# Nanobody design against a putative metagenomic methyltransferase

The site on this putative methyltransferase from metagenomes posed a mixed chemical problem: a binder had to cover hydrophobic strand residues while satisfying a neighbouring loop's exposed backbone, histidines and aspartate. All structures and binding effects described here were computed, and none was measured.

Target sequence: MIINRVWASPSKWTFTIKPIAELVSRYVGDGRGWVDPFAGMNSPAQITNDMDTEMPTMYHMEAEEFCRSLPGSYDGVLVDPPYSYRQISEHYRGRGIKATYKDTSYNFYKRVYKEIAPKIKEGGVAISCGWNSNGVGKCEGFDVIEVLLVAHGLHHNDTIVTVERKRTV

Starting nanobody: EVQLVESGGGLVQAGESLRLSCAASGSISSFNKTGWYRQPPGKQREGVAAIGKNEFLTYAESVKGRFAISKANAKNTVYLQMNSLRPEDTAVYYCKVFIEPDGYWGQGTQVTVSS

This is the structural model for those sequences.
């Protein structure tokens, strides 16, 4: 397992943060065969979903249902859900974006992971971003192969990027 | 809710050392990070040092080489060793933990450094 530590300026768009973008690019390439259930504006994945109909994504489904409906077997998944209500609220304060973007709970993310895990090929990759990103998990057949710890200074949460590989049977 | 209790503050002379402690009611290994912050008289609270996952350390430039943050997971305690103290280090020192949904602050401990 590889562990790296860097500093970078914070951004609401995780995949615009340079060390994260570089790590993601190494695995995702041109995005072919990759899915992103919380894609937002800047996902490099081929197949993109975001419940917000204003996002430029292929689908606008709830993430659990999107993952359940996927008809195939994929090379990888990017999971970068909204973080906490407080951080997002502070970022979007005065813009009318409501905390309901953060109707995500630990159990909700766990259900999304359970739905996406069987859709990833053996030897496929999952990349998870968050403040306490544990990834898909060993119970779903995934092992951590790389962790990137990104500090954004003393007043911001650190971002944890976890790369996992699905075990081969 | 996480409860935080700071201790170890006091009055010291310039050049002396102090060690601050922050005891947490929750498991500190589960936090995104834990840090020390200070509010000098008449100034805004400022960051001093933080310790994150895998003991990733961050320091304010003004304290690098003089202060050291550490933790004892078994005691759920985070420490700030402050060496070569200066009058400008006088402040109320606060512990903060970063954990969802919100971070939590301690009540603070006074550090006063006389010349």
């Amino acid at each position: 397992m590889i562990i790296n530590r860097v500093w970078a300026s914070p951004s609401k768009w995780t995949f615009t943060i340079k060390p994260i973008a570089e790590l993601v690019s190494r695995y995702v390439g041109d995005g072919r065969g990759w899915v992103d259930p919380f894609a937002g504006m800047n996902s490099p994945a081929q197949i993109t979903n975001d419940m917000d109909t204003e996002m430029p994504t292929m689908y606008h489904m709830e993430a659990e249902e999107f993952c359940r409906s996927l008809p195939g077997s994929y090379d990888g998944v990017l999971v970068d859900p909204p973080y906490s209500y407080r951080q997002i609220s502070e970022h979007y304060r005065g813009r009318g974006i409501k905390a309901t973007y953060k109707d995500t709970s630990y159990n909700f993310y766990k259900r999304v992971y359970k739905e996406i895990a069987p859709k990833i090929k053996e030897g496929g990759v999952a990349i998870s971003c968050g403040w306490n990103s544990n990834g898909v998990g060993k119970c779903e057949g995934f092992d951590v192969i790389e962790v990137l710890l990104v500090a954004h200074g003393l007043h911001h949460n650190d971002t944890i990027v976890t790369v996992e590989r699905k075990r081969t049977v | 809710e996480v409860q935080l209790v700071e201790s170890g503050g006091g009055l010291v002379q310039a050049g002396e050392s102090l060690r601050l402690s922050c005891a947490a009611s929750g498991s500190i290994s589960s936090f995104n990070k834990t840090g020390w912050y200070r509010q000098p008289p008449g100034k805004q609270r400022e960051g001093v040092a933080a310790i994150g996952k895998n003991e990733f350390l961050t320091y304010a430039e003004s304290v690098k080489g003089r202060f050291a943050i550490s933790k004892a997971n078994a005691k759920n305690t985070v420490y700030l060793q402050m060496n070569s103290l200066r009058p400008e280090d006088t402040a109320v020192y606060y512990c903060k933990v970063f954990i969802e949904p919100d971070g939590y602050w301690g009540q603070g401990t006074q550090v006063t450094v006389s010349s």

Numbering runs sequentially along each chain, without an antibody scheme. Substitutions were always made in the nanobody, and each round was built on and compared with the reference, the best design up to then.

## Round 1: A50M and F98N

A50 in CDR2 grazed target L154, while F98 in CDR3 lay against target H155, H156 and N157. The A50M/F98N variant ranked far worse and had no reliable pose. Crowding by methionine or loss of the aromatic ring could have been responsible.

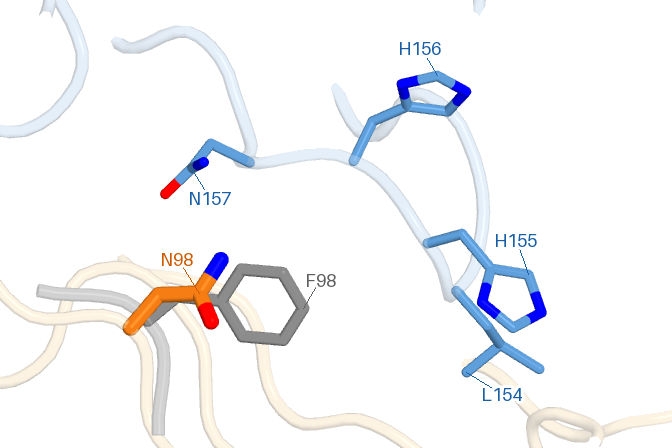
F98N beside target L154 to N157, with the old side chain gray, the new one orange and target residues blue. Here and below, any dashes link polar atoms that lie close in one sampled model; the text follows the consensus of the predictions, so the two can differ.

## Round 2: G52P and Y59S

In CDR2, G52 brushed target D158 and Y59 brushed target L154. Together, G52P and Y59S were expected to reduce affinity sharply. No dependable complex emerged, perhaps because proline distorted the loop or serine removed internal support.

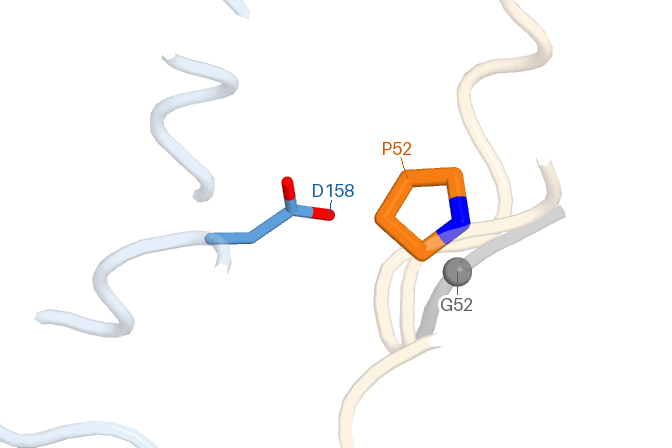
G52P beside target D158.

## Round 3: F98W

F98W alone enlarged the ring resting on target H155, H156 and N157. It ranked far worse, leaving the binding position uncertain. The histidine-bearing loop probably could not accommodate tryptophan's bulk.

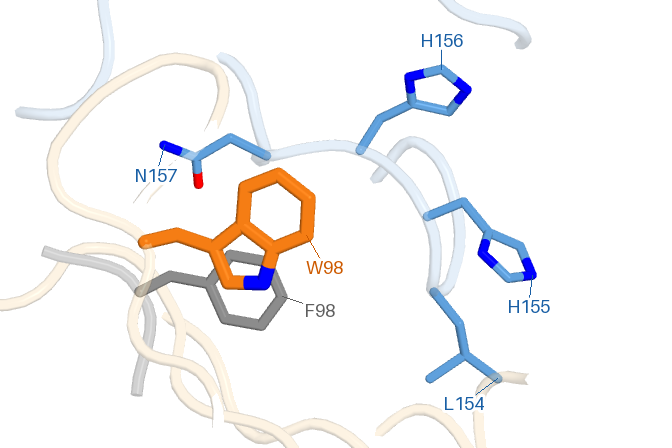
F98W with target L154 to N157.

## Round 4: K33R and N54T

K33 in CDR1 formed a salt bridge with target D158 and hydrogen bonds to the backbone of target G153 and H156. N54 in CDR2 bonded through its own backbone to target R5. K33R with N54T ranked far worse and could not be placed confidently. Arginine kept the charge but may have misfitted lysine's compact network, although threonine could also have contributed.

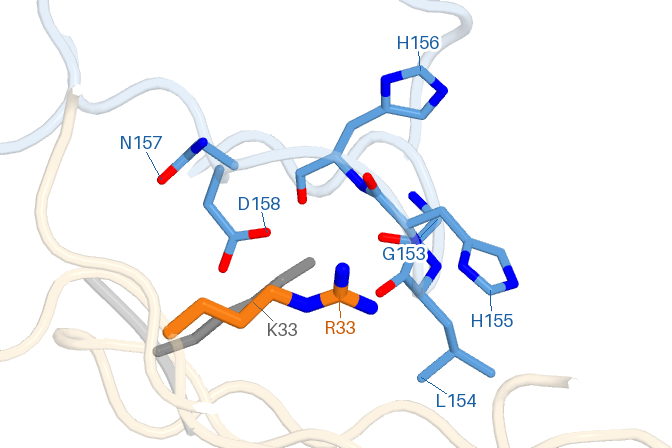
K33R with target G153 to D158.

## Round 5: F56Y

F56Y added a hydroxyl to a CDR2 ring that covered target R5, V6, L149 and A151. A large reduction in affinity was expected, and no credible pose remained. This mostly nonpolar patch may have offered the hydroxyl neither room nor a partner.

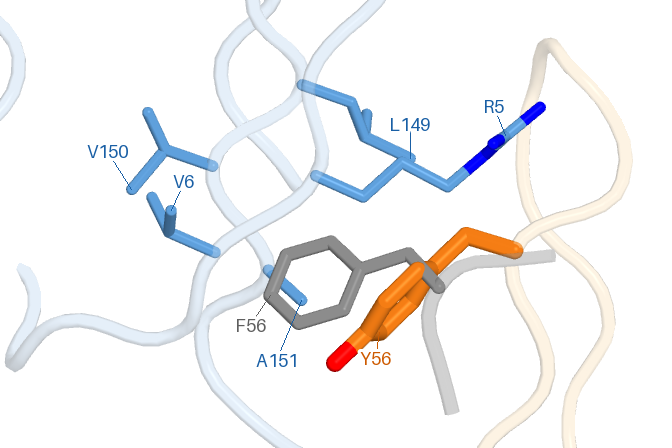
F56Y with target R5, V6 and L149 to A151.

## Round 6: F98L and G103R

F98L changed the contact with target H155 to N157, and G103R altered a CDR3 position with no persistent partner. The pair ranked far worse, without a trustworthy pose. Leucine lacked a flat face for the histidines, but losing glycine's flexibility was another plausible cause.

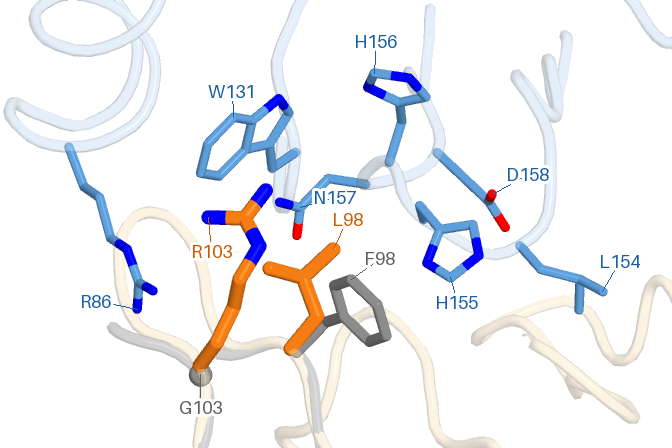
F98L and G103R with target R86, W131 and L154 to D158.

## Round 7: D102V

D102V removed a CDR3 charge that had no stable target contact. The variant ranked worse. Valine found no partner either, although binder E100 and P101 newly met target Y83 and Y85, respectively. These contacts did not explain the decline.

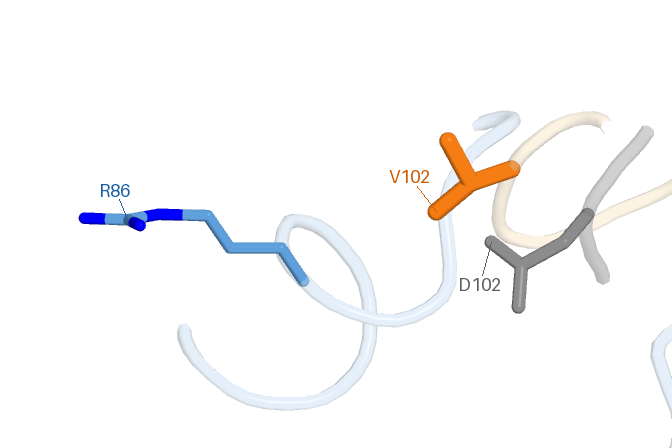
D102V near target R86.

## Round 8: F56L and Y59F

F56L replaced the ring over target R5, V6, L149 and A151, while Y59F removed a hydroxyl from a residue skimming target L154. The pair was expected to enhance affinity and became the reference.

L56 kept target R5, L149 and A151, exchanging V6 for D158, while F59 remained peripheral. Binder K53, N54 and T58 gained packing against target N132, L149 and G153, respectively. The smaller leucine may have let CDR2 settle closer, but neither substitution was tested alone.

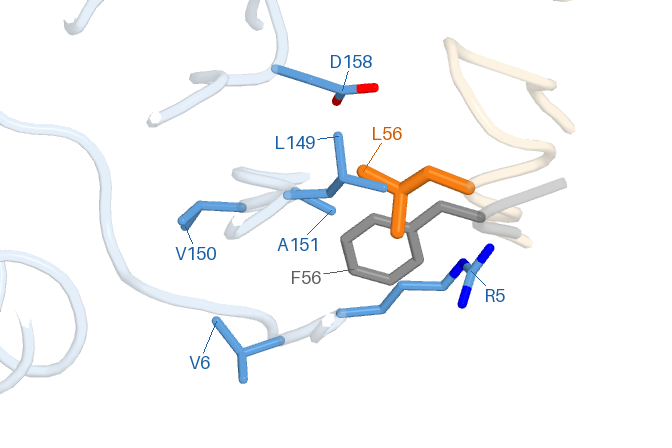
F56L with target R5, V6, L149 to A151 and D158.

## Round 9: L56R

L56R introduced a positive charge where leucine touched target R5, L149, A151 and D158. This ranked far worse, with no convincing placement. Despite the nearby aspartate, arginine probably suited neither the nonpolar patch nor the like charge of target R5.

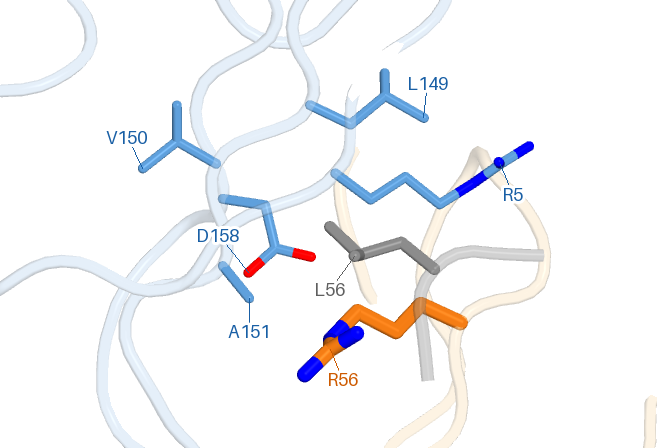
L56R with target R5, L149 to A151 and D158.

## Round 10: N54K

N54K lengthened a residue that touched target L149 and bonded through its backbone to target R5. Expected affinity was essentially unchanged, so the reference stayed. Lysine preserved both interactions and also reached target I3 and V147. Its charge near target R5 may have offset the extra packing.

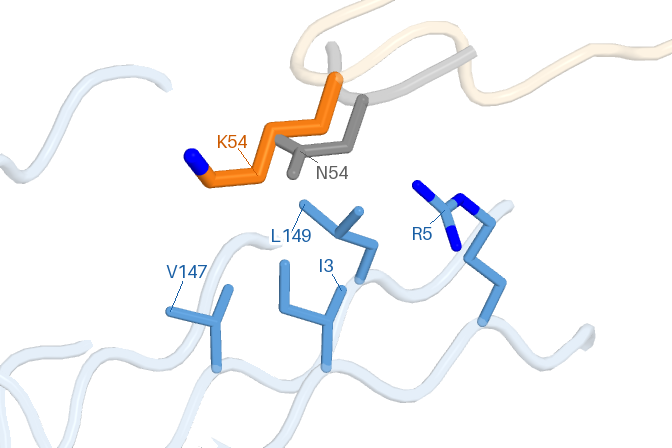
N54K with target I3, R5, V147 and L149.

## Round 11: L56P

L56P put proline at the contact with target R5, L149, A151 and D158. It was expected to reduce affinity greatly, and the pose became unreliable. Proline likely covered less of the patch and constrained the CDR2 backbone.

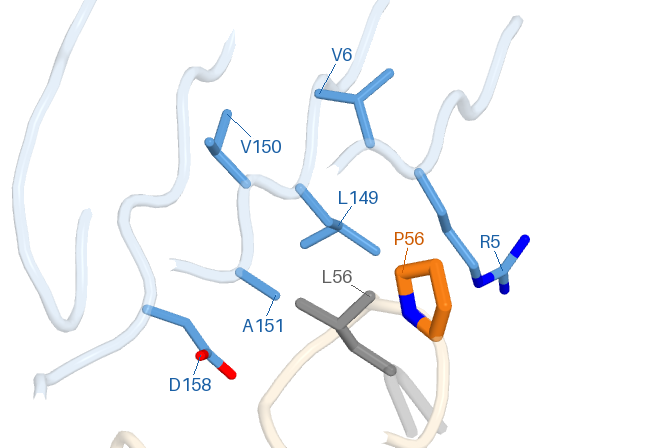
L56P with target R5, V6, L149 to A151 and D158.

## Round 12: G52S and N54H

G52S added a side chain at the faint contact with target D158, and N54H placed a ring at the contact with target R5 and L149. The combination ranked far worse and gave no secure pose. Both pairs that replaced G52 had now fared poorly, suggesting a need for glycine without isolating it.

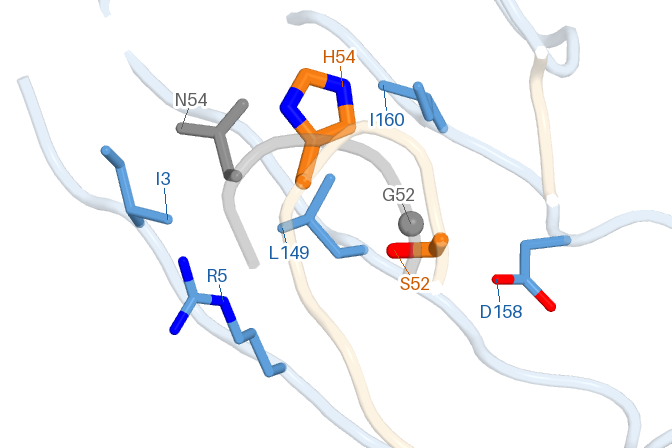
G52S and N54H with target I3, R5, L149, D158 and I160.

## Round 13: K33R and L56I

K33R again changed the lysine linking target G153, H156 and D158, this time with L56I at the target L149/A151 patch. Affinity was expected to fall steeply, and no arrangement was convincing. Arginine's recurrence made it suspect, though isoleucine's different branching could also have mattered.

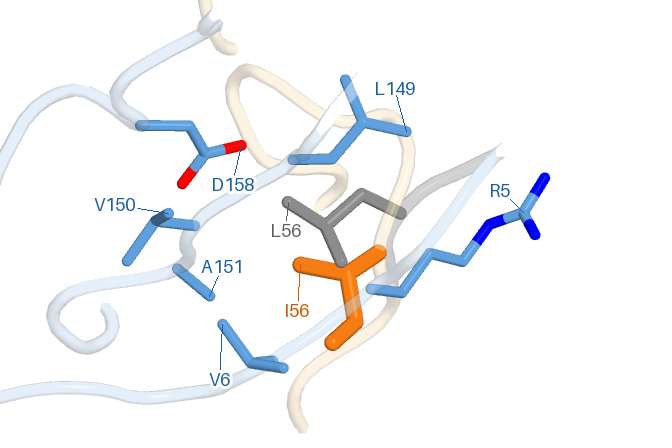
L56I with target R5, V6, L149 to A151 and D158.

## Round 14: F31Y and D102E

In the reference, F31 in CDR1 grazed target N132, and D102 grazed target R86. F31Y with D102E ranked about the same and was not retained. Y31 stayed marginal and E102 had no lasting contact, consistent with conservative changes at the interface rim.

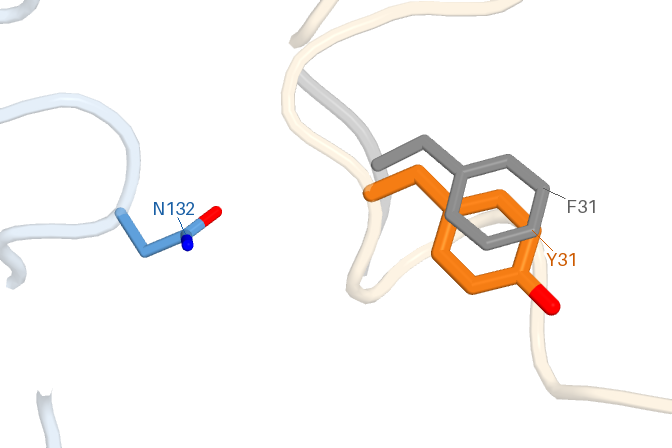
F31Y beside target N132.

## Round 15: K33I and F98T

K33I and F98T replaced the lysine bridging to target D158 and the ring against target H155 to N157. The variant ranked far worse, with its position unresolved. Isoleucine could not supply lysine's polar bonds and threonine offered little packing surface, so either loss might have sufficed.

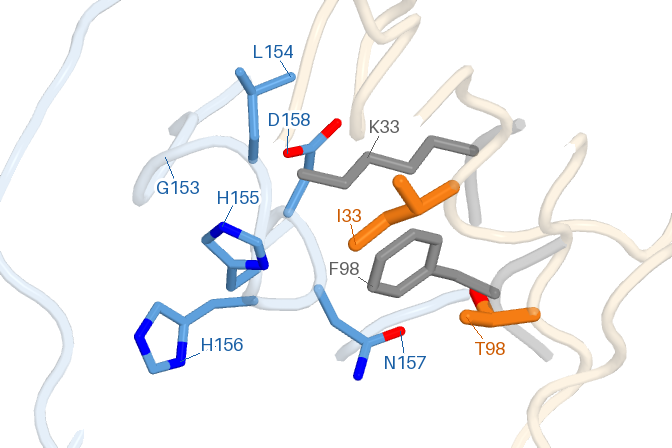
K33I and F98T with target G153 to D158.

## Round 16: N32Y and K53F

N32 in CDR1 hydrogen-bonded to the backbone of target W131 and D158, while K53 in CDR2 rested on target N132 and I160. N32Y with K53F was expected to reduce affinity. Y32 lost steady contact, whereas F53 added target S133 and L149, and binder F31 packed against target N132. The added packing apparently failed to repay the lost hydrogen bonds.

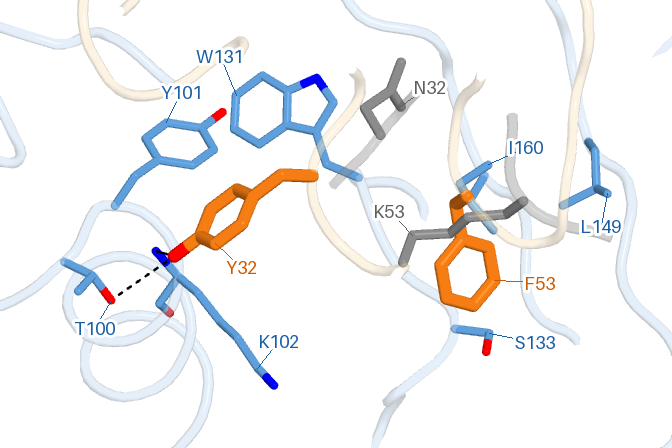
N32Y and K53F with target T100 to K102, W131, S133, L149 and I160.

## Round 17: N32D

N32D swapped the amide bonded to the backbone of target W131 and D158 for a carboxylate. It ranked worse. D32 touched target W131 and hydrogen-bonded to target N157, but both original bonds vanished. Binder Y37 and K53 also lost packing on target L154 and N132, respectively. Aspartate's inability to donate side-chain hydrogen bonds, and its charge near target D158, were likely causes.

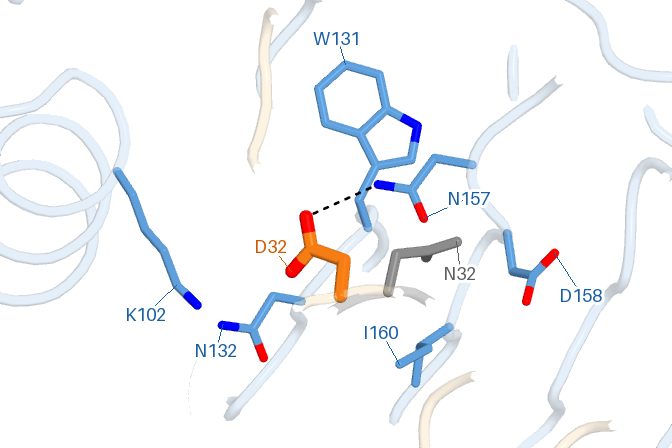
N32D with target K102, W131, N132, N157, D158 and I160.

## Round 18: N54Q

N54Q extended the amide residue contacting target R5 and L149 by one carbon. It was expected to enhance affinity and became the reference. Q54 kept the same interactions, while binder E100 gained a hydrogen bond to the backbone of target Y85. A subtle shift in pose may have helped, but the local contacts did not explain the gain.

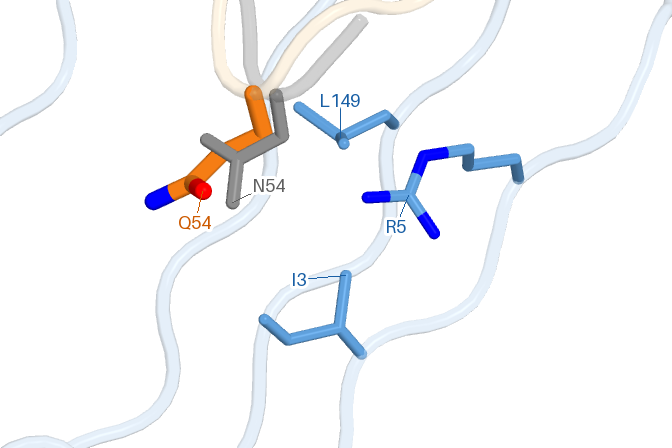
N54Q with target I3, R5 and L149.

## The resulting design

The best design carried N54Q, F56L and Y59F. It ranked far better than the start, and its predicted interface was moderately confident.

Final nanobody: EVQLVESGGGLVQAGESLRLSCAASGSISSFNKTGWYRQPPGKQREGVAAIGKQELLTFAESVKGRFAISKANAKNTVYLQMNSLRPEDTAVYYCKVFIEPDGYWGQGTQVTVSS

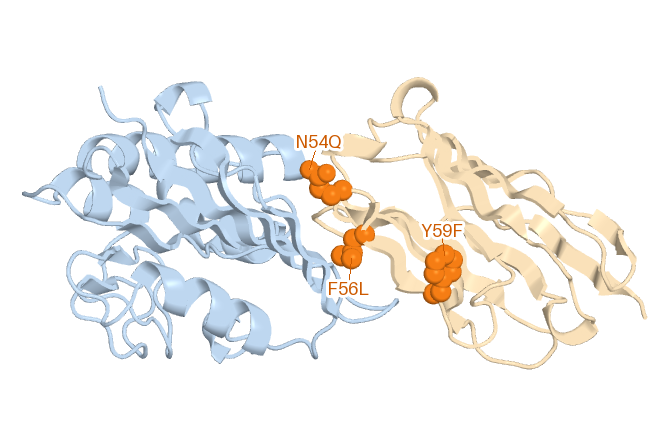
The final complex, with the target pale blue, the binder pale orange and side chains differing from the start as orange spheres.

## What this target wants from a binder

Along the target's G153 to D158 loop, the predictions favored a neutral amide at binder position 32, lysine at 33 for the salt bridge and backbone bonds, and phenylalanine at 98 against the histidines. Binder Y37 and T58 also held target L154, while binder K53 engaged target N132 and I160, though none was varied alone.

On the target strands, the predictions favored a compact hydrophobic residue at binder position 56, with leucine supported alongside F59. They also favored glutamine at 54, preserving the backbone bond to target R5.

Substitutions to avoid were tyrosine, arginine or proline at 56, tryptophan at 98, aspartate at 32 and valine at 102. Replacing K33 or G52 also looked risky, although that evidence came only from paired substitutions. Extra contacts alone did not ensure better predicted affinity.